User: The target is a PH domain-containing protein from Persephonella.

Target sequence: MFVQIDEGVYINSDMVTAVELSVVSSEPYGEIFRWAFYTNAGEKSVFFSKDFDSREEAENWFENIRFMINKG

Starting nanobody, numbered sequentially along the chain: QVQLVESGGGVVQPGRSLRLSCAASGFTFSYNRMGWYRQAPGKQRELVASIRASGSKTNYADSVKGRFTISRDNSKNTMYLQMNSLKPEDTAVYYCAKIKLVGYTLRRYWGQGTQVTVSS

A model of the two together, with the target as the first chain:
Amino acid sequence: MFVQIDEGVYINSDMVTAVELSVVSSEPYGEIFRWAFYTNAGEKSVFFSKDFDSREEAENWFENIRFMINKG
Amino acid sequence: QVQLVESGGGVVQPGRSLRLSCAASGFTFSYNRMGWYRQAPGKQRELVASIRASGSKTNYADSVKGRFTISRDNSKNTMYLQMNSLKPEDTAVYYCAKIKLVGYTLRRYWGQGTQVTVSS
């Protein structure tokens, strides 16, 4: 099923091969957290979730996404 | 399309207060960090204050700490800057910004700006 991970960004959950937490240091905010979703393709494709302000927020969001993926 | 419309600028005397507003549309406001920037004549645009998507944490430039307060109302898609104890050095065009990582690049999406002039 298609799952929304950011404004205007949808991934096909059946095609996701890996997920990892991406952390980017950025002035003036310090660290910005987001999930990278790698998809099944002949060419590599990565899609980023919305940005999160902390690891905890990112992890809580992912638990909700994992639940939605498991329903589908 | 991202639209950011600043308001509340003006000409005031030192020691007075102004409240800036930024009305946002064309994106999911509650998903995004926001910031106020300013640019004085002949100077580079600089961050004044930033606020997390939920409003849970704020950051301020040293020059405005204790005088300025950034806030947001996600139900109204609006960000605010309360500017107290204004000084002539606060004179600048103030810009609202949406802040988003796109790939590995931090992108800022700007409003048109509102002029703040502090003079005796």
């Amino acid at each position: 099923m298609f799952v929304q991970i950011d404004e205007g960004v949808y991934i096909n959950s059946d095609m996701v091969t890996a997920v990892e937490l991406s952390v980017v240091s950025s002035e003036p905010y310090g660290e910005i957290f987001r999930w990278a979703f790698y998809t099944n393709a002949g060419e590599k494709s990565v899609f980023f979730s919305k940005d999160f302000d902390s690891r905890e927020e990112a992890e809580n969001w992912f638990e909700n996404i994992r639940f939605m993926i498991n329903k589908g | 399309q991202v639209q950011l419309v600043e308001s509340g600028g003006g000409v005031v005397q030192p020691g007075r207060s102004l409240r800036l507003s930024c009305a946002a549309s064309g994106f999911t406001f509650s998903y995004n960090r926001m910031g106020w920037y300013r640019q004085a004549p002949g100077k580079q645009r600089e961050l004044v204050a930033s606020i997390r998507a939920s409003g849970s944490k704020t950051n301020y430039a040293d020059s405005v700490k204790g005088r300025f307060t950034i806030s947001r109302d996600n139900s109204k898609n609006t960000m605010y800057l309360q500017m107290n104890s204004l000084k002539p050095e606060d004179t600048a065009v103030y810009y609202c910004a949406k802040i988003k990582l796109v790939g590995y690049t931090l992108r800022r999406y700007w409003g048109q700006g509102t002029q703040v002039t502090v003079s005796s």

Reply: Every structure and outcome here comes from computation, not from an assay.

User: What would you expect if Thr28Ile and Ser54Glu were applied to the binder?

Reply: Expect roughly unchanged binding. In CDR1, Thr28 hydrogen-bonds to target Glu7, while Ile28 rests against it and bonds through its backbone. In CDR2, Ser54 only grazes target Asp53 and Glu57, and Glu54 brings a like charge near Glu57. Elsewhere, binder Arg52 gains a salt bridge to target Asp53, but it and binder Arg33 lose bonds to the target backbone. Gains and losses may cancel, and neither mutation is kept.

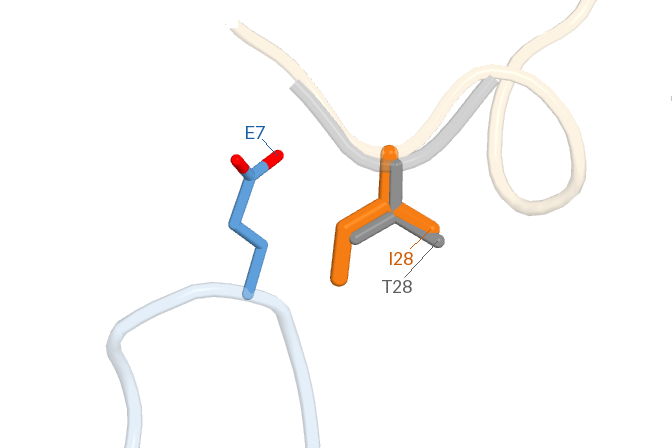
Thr28Ile beside target Glu7, with the old side chain gray, the new one orange and the target blue. Each close-up shows one of several predicted models, with close polar atoms joined by dashes; a bond that most other predictions lack is treated as absent in the text.

User: Tell me if Lys100Ser compromises binding.

Reply: Yes, predicted binding is compromised. Lys100 in CDR3 forms a salt bridge with target Asp6, which a short, neutral serine cannot replace. That loss is the likely cause, though the mutant cannot be placed reliably on the target. Lysine stays.

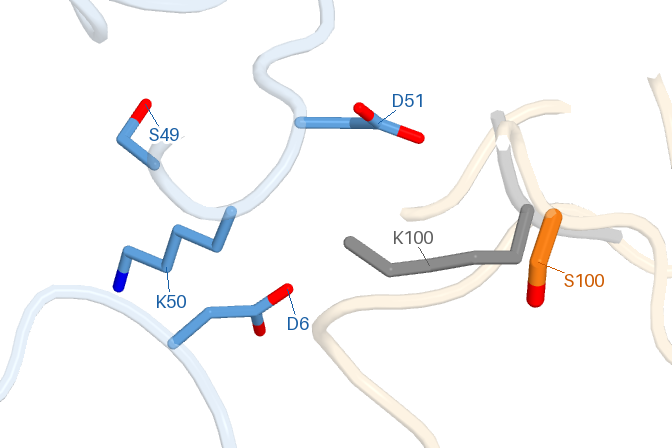
Lys100Ser with target Asp6, Ser49, Lys50 and Asp51.

User: Suppose Tyr31Ile were present. Would this become a poorer binder?

Reply: No, it is predicted to be about as good as before. Tyr31 in CDR1 lies against target Lys50, whereas isoleucine just brushes target Glu7, and binder Arg33 loses its bond to the backbone of target Glu31. The aromatic ring seems to contribute little. The starting sequence remains the best design so far.

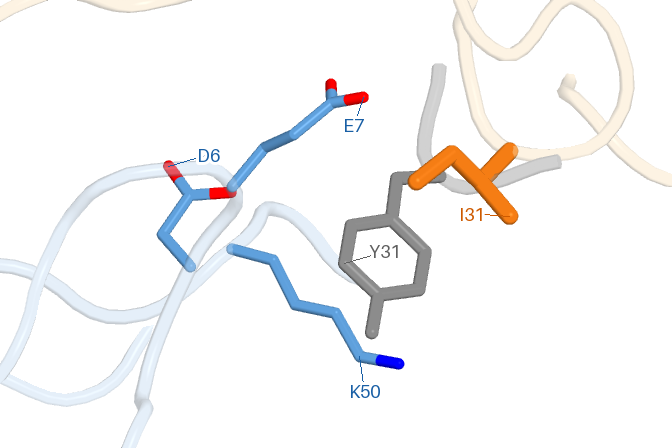
Tyr31Ile with target Asp6, Glu7 and Lys50.

User: What would you expect from Leu101Ile with Tyr104Leu?

Reply: Expect weaker binding, likely. In CDR3, Leu101 nestles against target Val24, Ile32 and Arg34 and bonds through its backbone to target Asp51, while Tyr104 meets target Phe48. The mutant's placement is uncertain. Branching nearer the backbone at 101 or losing the ring at 104 could spoil the fit, and both mutations are dropped.

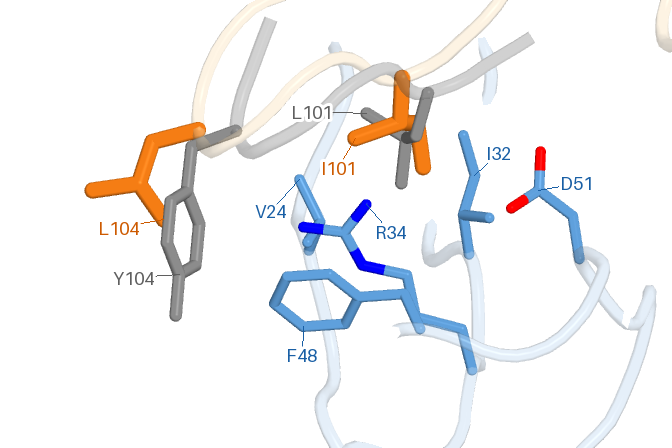
Leu101Ile and Tyr104Leu with target Val24, Ile32, Arg34, Phe48 and Asp51.

User: Tell me if Arg52Leu with Ile99Phe compromises binding.

Reply: No, predicted binding is intact. Leu52 in CDR2 still touches target Asp53, without arginine's hydrogen bond to that residue's backbone. Phe99 in CDR3 sits against target Tyr29 as isoleucine does, and binder Arg33 gains a bond to that tyrosine's backbone. The preserved packing may explain the tolerance. Neither mutation is carried forward.

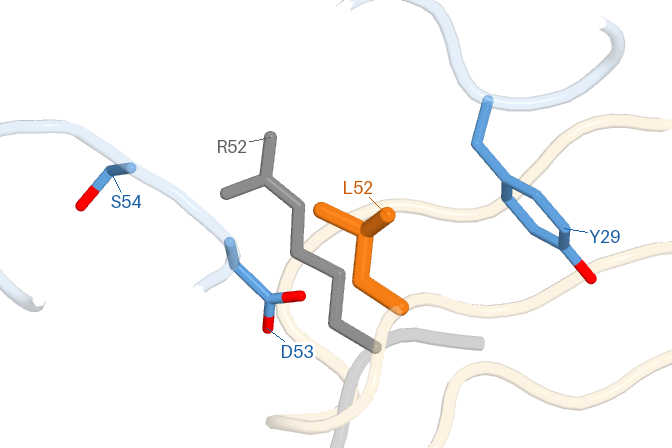
Arg52Leu with target Tyr29, Asp53 and Ser54.

User: Suppose Thr28Ser and Tyr31Ser were present. Would the binder be poorer?

Reply: No, about as good, by prediction. Ser28 retains a hydrogen bond to target Glu7, using its backbone. Ser31 gives up tyrosine's contact with target Lys50 and scarcely reaches it or target Asp51, again suggesting that the ring is dispensable. The starting design stays.

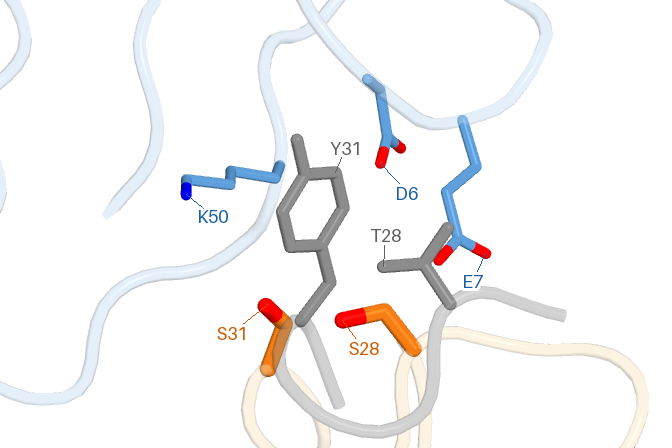
Tyr31Ser and Thr28Ser with target Asp6, Glu7 and Lys50.

User: What would you expect from Thr28Asn with Asn59Leu?

Reply: Expect about the same binding. Binder Asn28 touches target Glu7 and bonds to it through its own backbone. In CDR2, Leu59 settles against target Pro28 and Tyr29, which asparagine hardly reaches. Binder Arg52 gains a salt bridge to target Asp53, but binder Arg33 and Ala53 lose hydrogen bonds to target Glu31 and Asp53, respectively, perhaps offsetting the new packing. Neither mutation is kept.

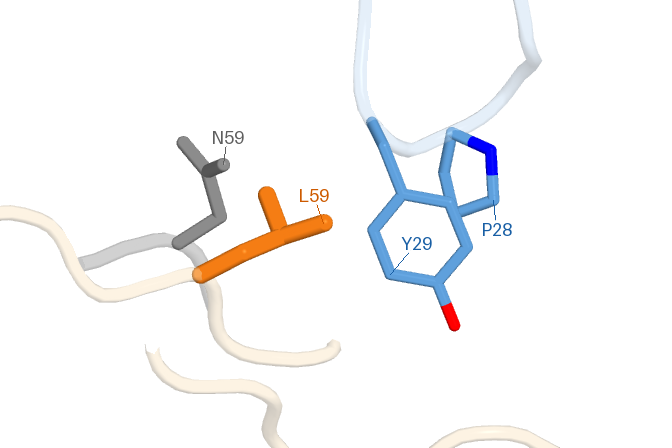
Asn59Leu with target Pro28 and Tyr29.

User: Tell me if Thr28Ser with Tyr31Asn compromises binding.

Reply: It doesn't; it is predicted to strengthen it. Asn31 hydrogen-bonds to target Lys50, where tyrosine only leans against it. Ser28 holds target Glu7 through its backbone, and binder Arg33 gains a bond to the backbone of target Tyr29. The earlier design with Thr28Ser differs only in having serine at 31, which points to asparagine, perhaps because its amide reaches the lysine better. With both mutations, this becomes the best design so far.

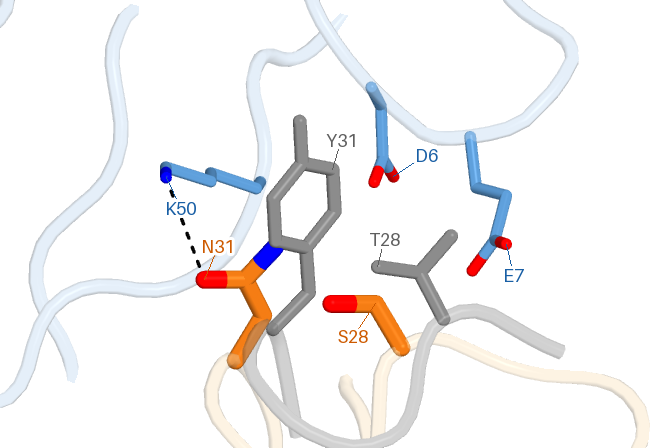
Tyr31Asn and Thr28Ser with target Asp6, Glu7 and Lys50.

User: Suppose Ser28Asn and Gly103Leu were present. Would the binder be poorer?

Reply: Yes, a poorer one is predicted. Binder Ser28 and Gly103 use their backbones to bond to target Glu7 and Arg34, respectively, and the mutant's contacts are uncertain. Glycine may allow a CDR3 turn or close approach that leucine hinders, but the two mutations are not separated. Neither is kept.

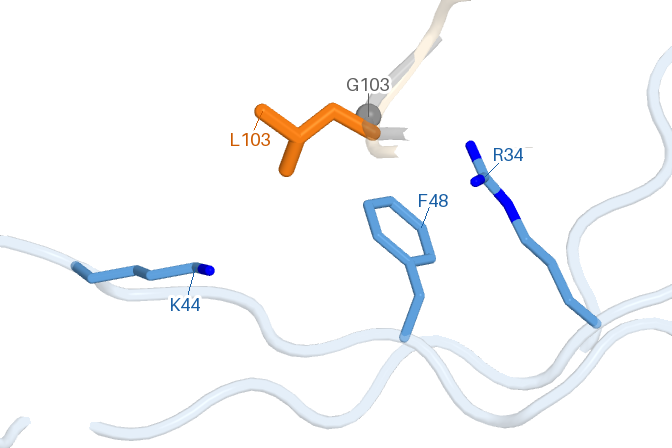
Gly103Leu with target Arg34, Lys44 and Phe48.

User: What would you expect from Ala53His with Leu101Arg?

Reply: Expect much weaker binding. Binder Ala53 bonds through its backbone to target Asp53, and binder Leu101 covers target Val24, Ile32 and Arg34. No dependable arrangement emerges for the mutant. Arginine would bring positive charge to a largely nonpolar patch beside another arginine, and histidine might crowd CDR2. Both are discarded.

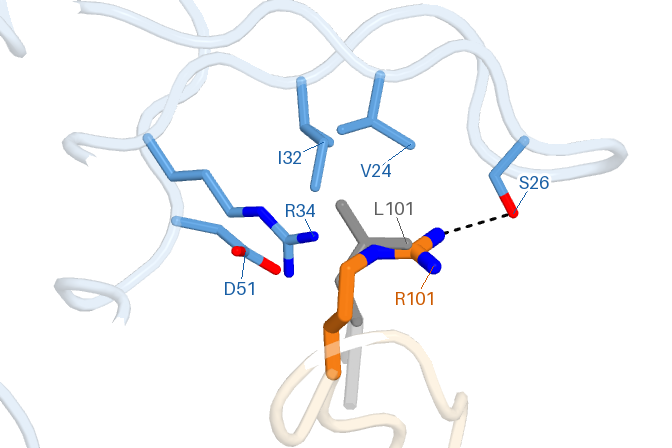
Leu101Arg with target Val24, Ser26, Ile32, Arg34 and Asp51.

User: Tell me if Ile99Trp with Lys100Val compromises binding.

Reply: Yes, predicted binding is severely compromised. Binder Ile99 touches target Tyr29, and binder Lys100 pairs with target Asp6. The new contacts cannot be trusted, but valine, like serine earlier, cannot form that salt bridge. Tryptophan may also be too large, although phenylalanine is tolerated at 99 alongside Arg52Leu. Neither mutation stays.

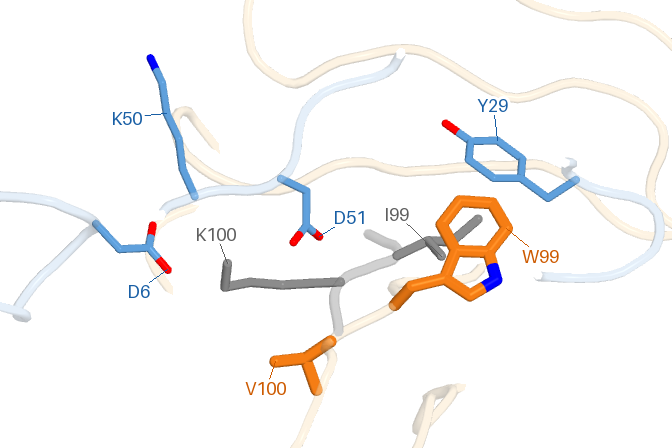
Ile99Trp and Lys100Val with target Asp6, Tyr29, Lys50 and Asp51.

User: Suppose Ser28Thr and Leu101Met were present. Would the binder be poorer?

Reply: No, it is predicted to be better. Binder Thr28 adds a side-chain hydrogen bond to target Glu7 on top of the backbone one. Binder Met101 keeps leucine's contacts with target Val24, Ile32 and Arg34 and its backbone bond to target Asp51, and now also presses against that aspartate. A flexible, unbranched chain may follow this surface better, though either mutation could supply the gain. Both enter the best design so far.

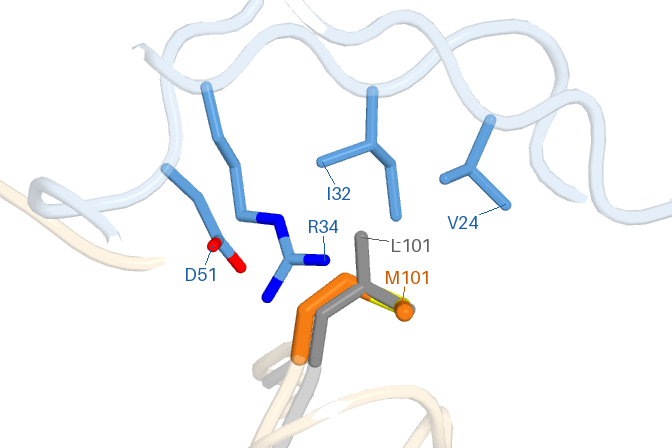
Leu101Met with target Val24, Ile32, Arg34 and Asp51.

User: What would you expect from Leu106Trp?

Reply: Expect far weaker binding. Leu106 in CDR3 rests on target Tyr29. Tryptophan keeps that contact, reaches target Ile32 and hydrogen-bonds to target Ser26, while binder Ser54 gains bonds to target Asp53. However, binder Asn31 loses its bond to target Lys50, binder Arg33 its salt bridge to target Asp53, and binder Met101 its backbone bond to target Asp51. The bulky ring seems to win local contacts by shifting the wider interface. Leucine stays.

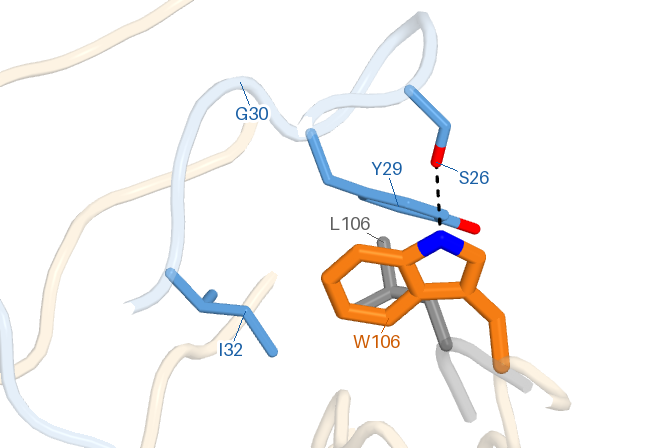
Leu106Trp with target Ser26, Tyr29, Gly30 and Ile32.

User: Tell me if Asn31Asp compromises binding.

Reply: No, predicted binding is roughly unchanged. Both binder side chains lie against target Lys50, and aspartate turns the hydrogen bond into a salt bridge. The cost of stripping water from a charged group may offset the added attraction. Asparagine is retained.

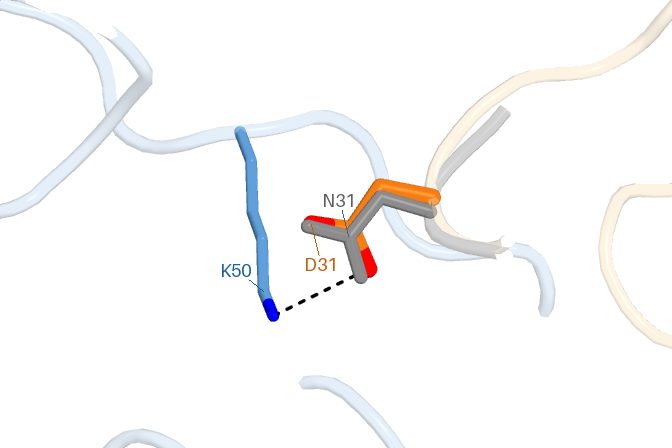
Asn31Asp with target Lys50.

User: Suppose Arg52Tyr were present. Would the binder be poorer?

Reply: No, modelled binding is stronger. Binder Tyr52 stays against target Asp53 but lacks arginine's bond to its backbone, while binder Ser54 gains a backbone bond to the same aspartate. Leucine at 52, paired with Ile99Phe, also touches that residue without a gain, so the flat ring may help seat CDR2. This is now the best design so far.

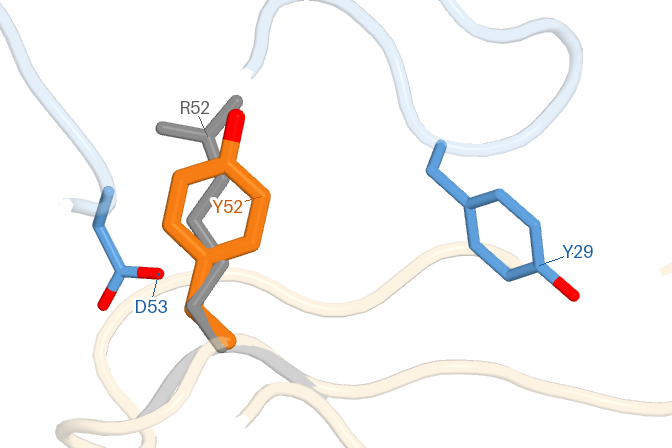
Arg52Tyr with target Tyr29 and Asp53.

User: What would you expect from Arg33Gln with Arg108Glu?

Reply: Expect weaker binding, likely. Arg33 in CDR1 bonds to the backbones of target Tyr29, Glu31 and Asp53 and forms a salt bridge with that aspartate. Glutamine touches target Tyr29 and keeps only the bond to its backbone. In CDR3, Glu108 preserves arginine's hydrogen bond and packing with the same tyrosine. The contacts suggest position 33 as the cause, without isolating it. Neither mutation is kept.

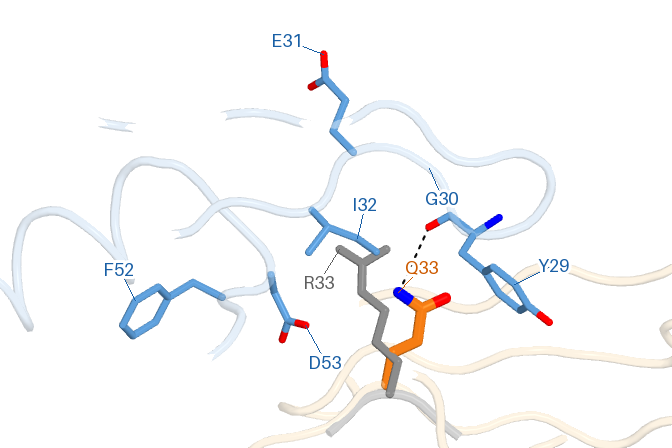
Arg33Gln with target Tyr29, Glu31, Ile32 and Asp53.

User: Tell me if Arg33Glu with Gly103Ser compromises binding.

Reply: Yes, binding is predicted to suffer greatly. The mutant has no reliable placement, but glutamate would put a negative charge where binder Arg33 meets target Asp53 and backbone oxygens. Serine might also disturb the backbone bond from binder Gly103 to target Arg34. Both are rejected.

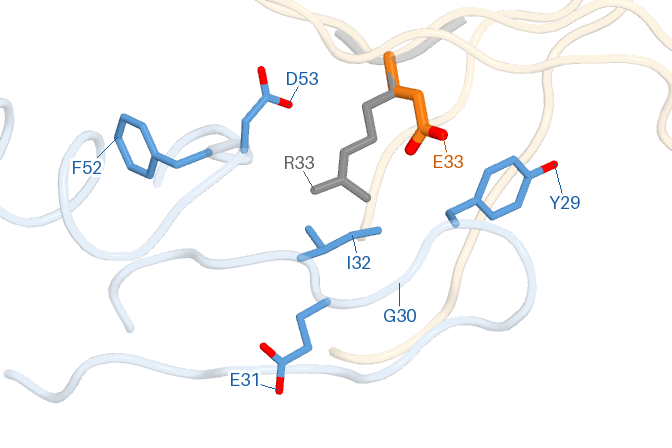
Arg33Glu laid onto the earlier design's pose, with target Tyr29, Glu31, Ile32 and Asp53.

User: Which design is best overall, and what does this target want from a binder?

Reply: The best carries Tyr31Asn, Arg52Tyr and Leu101Met, with position 28 back at threonine. It is predicted to bind far better than the start, with moderate confidence in its interface.

Final sequence: QVQLVESGGGVVQPGRSLRLSCAASGFTFSNNRMGWYRQAPGKQRELVASIYASGSKTNYADSVKGRFTISRDNSKNTMYLQMNSLKPEDTAVYYCAKIKMVGYTLRRYWGQGTQVTVSS

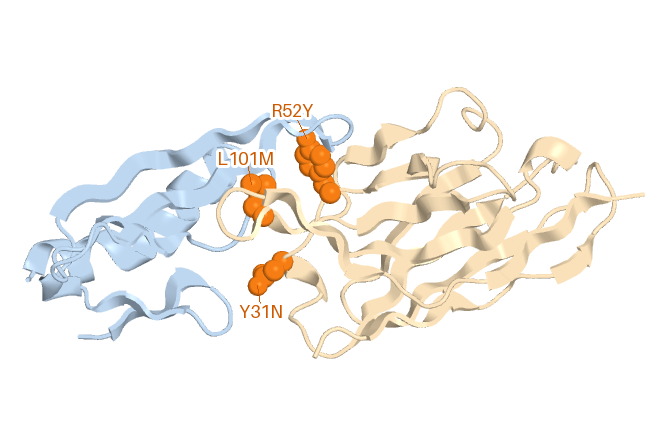
The final complex, with the target pale blue, the binder pale orange and side chains that differ from the start as orange spheres.

The predictions favor positive charges at binder positions 33 and 100, with arginine facing target Asp53 and lysine facing target Asp6. They favor asparagine or aspartate at 31 for target Lys50, tyrosine at 52 against target Asp53, and a flexible nonpolar chain at 101 over target Val24, Ile32 and Arg34, together with threonine at 28 for target Glu7. Binder Tyr37, Leu47, Ser50, Ile99, Leu106 and Arg108 surround target Tyr29, while binder Gly103 and Tyr104 meet target Arg34 and Phe48.

They disfavor losing the lysine at 100 or placing tryptophan at 106. On the evidence of paired mutations, they also caution against neutralizing or reversing the charge at 33, replacing glycine at 103, and putting isoleucine or arginine at 101.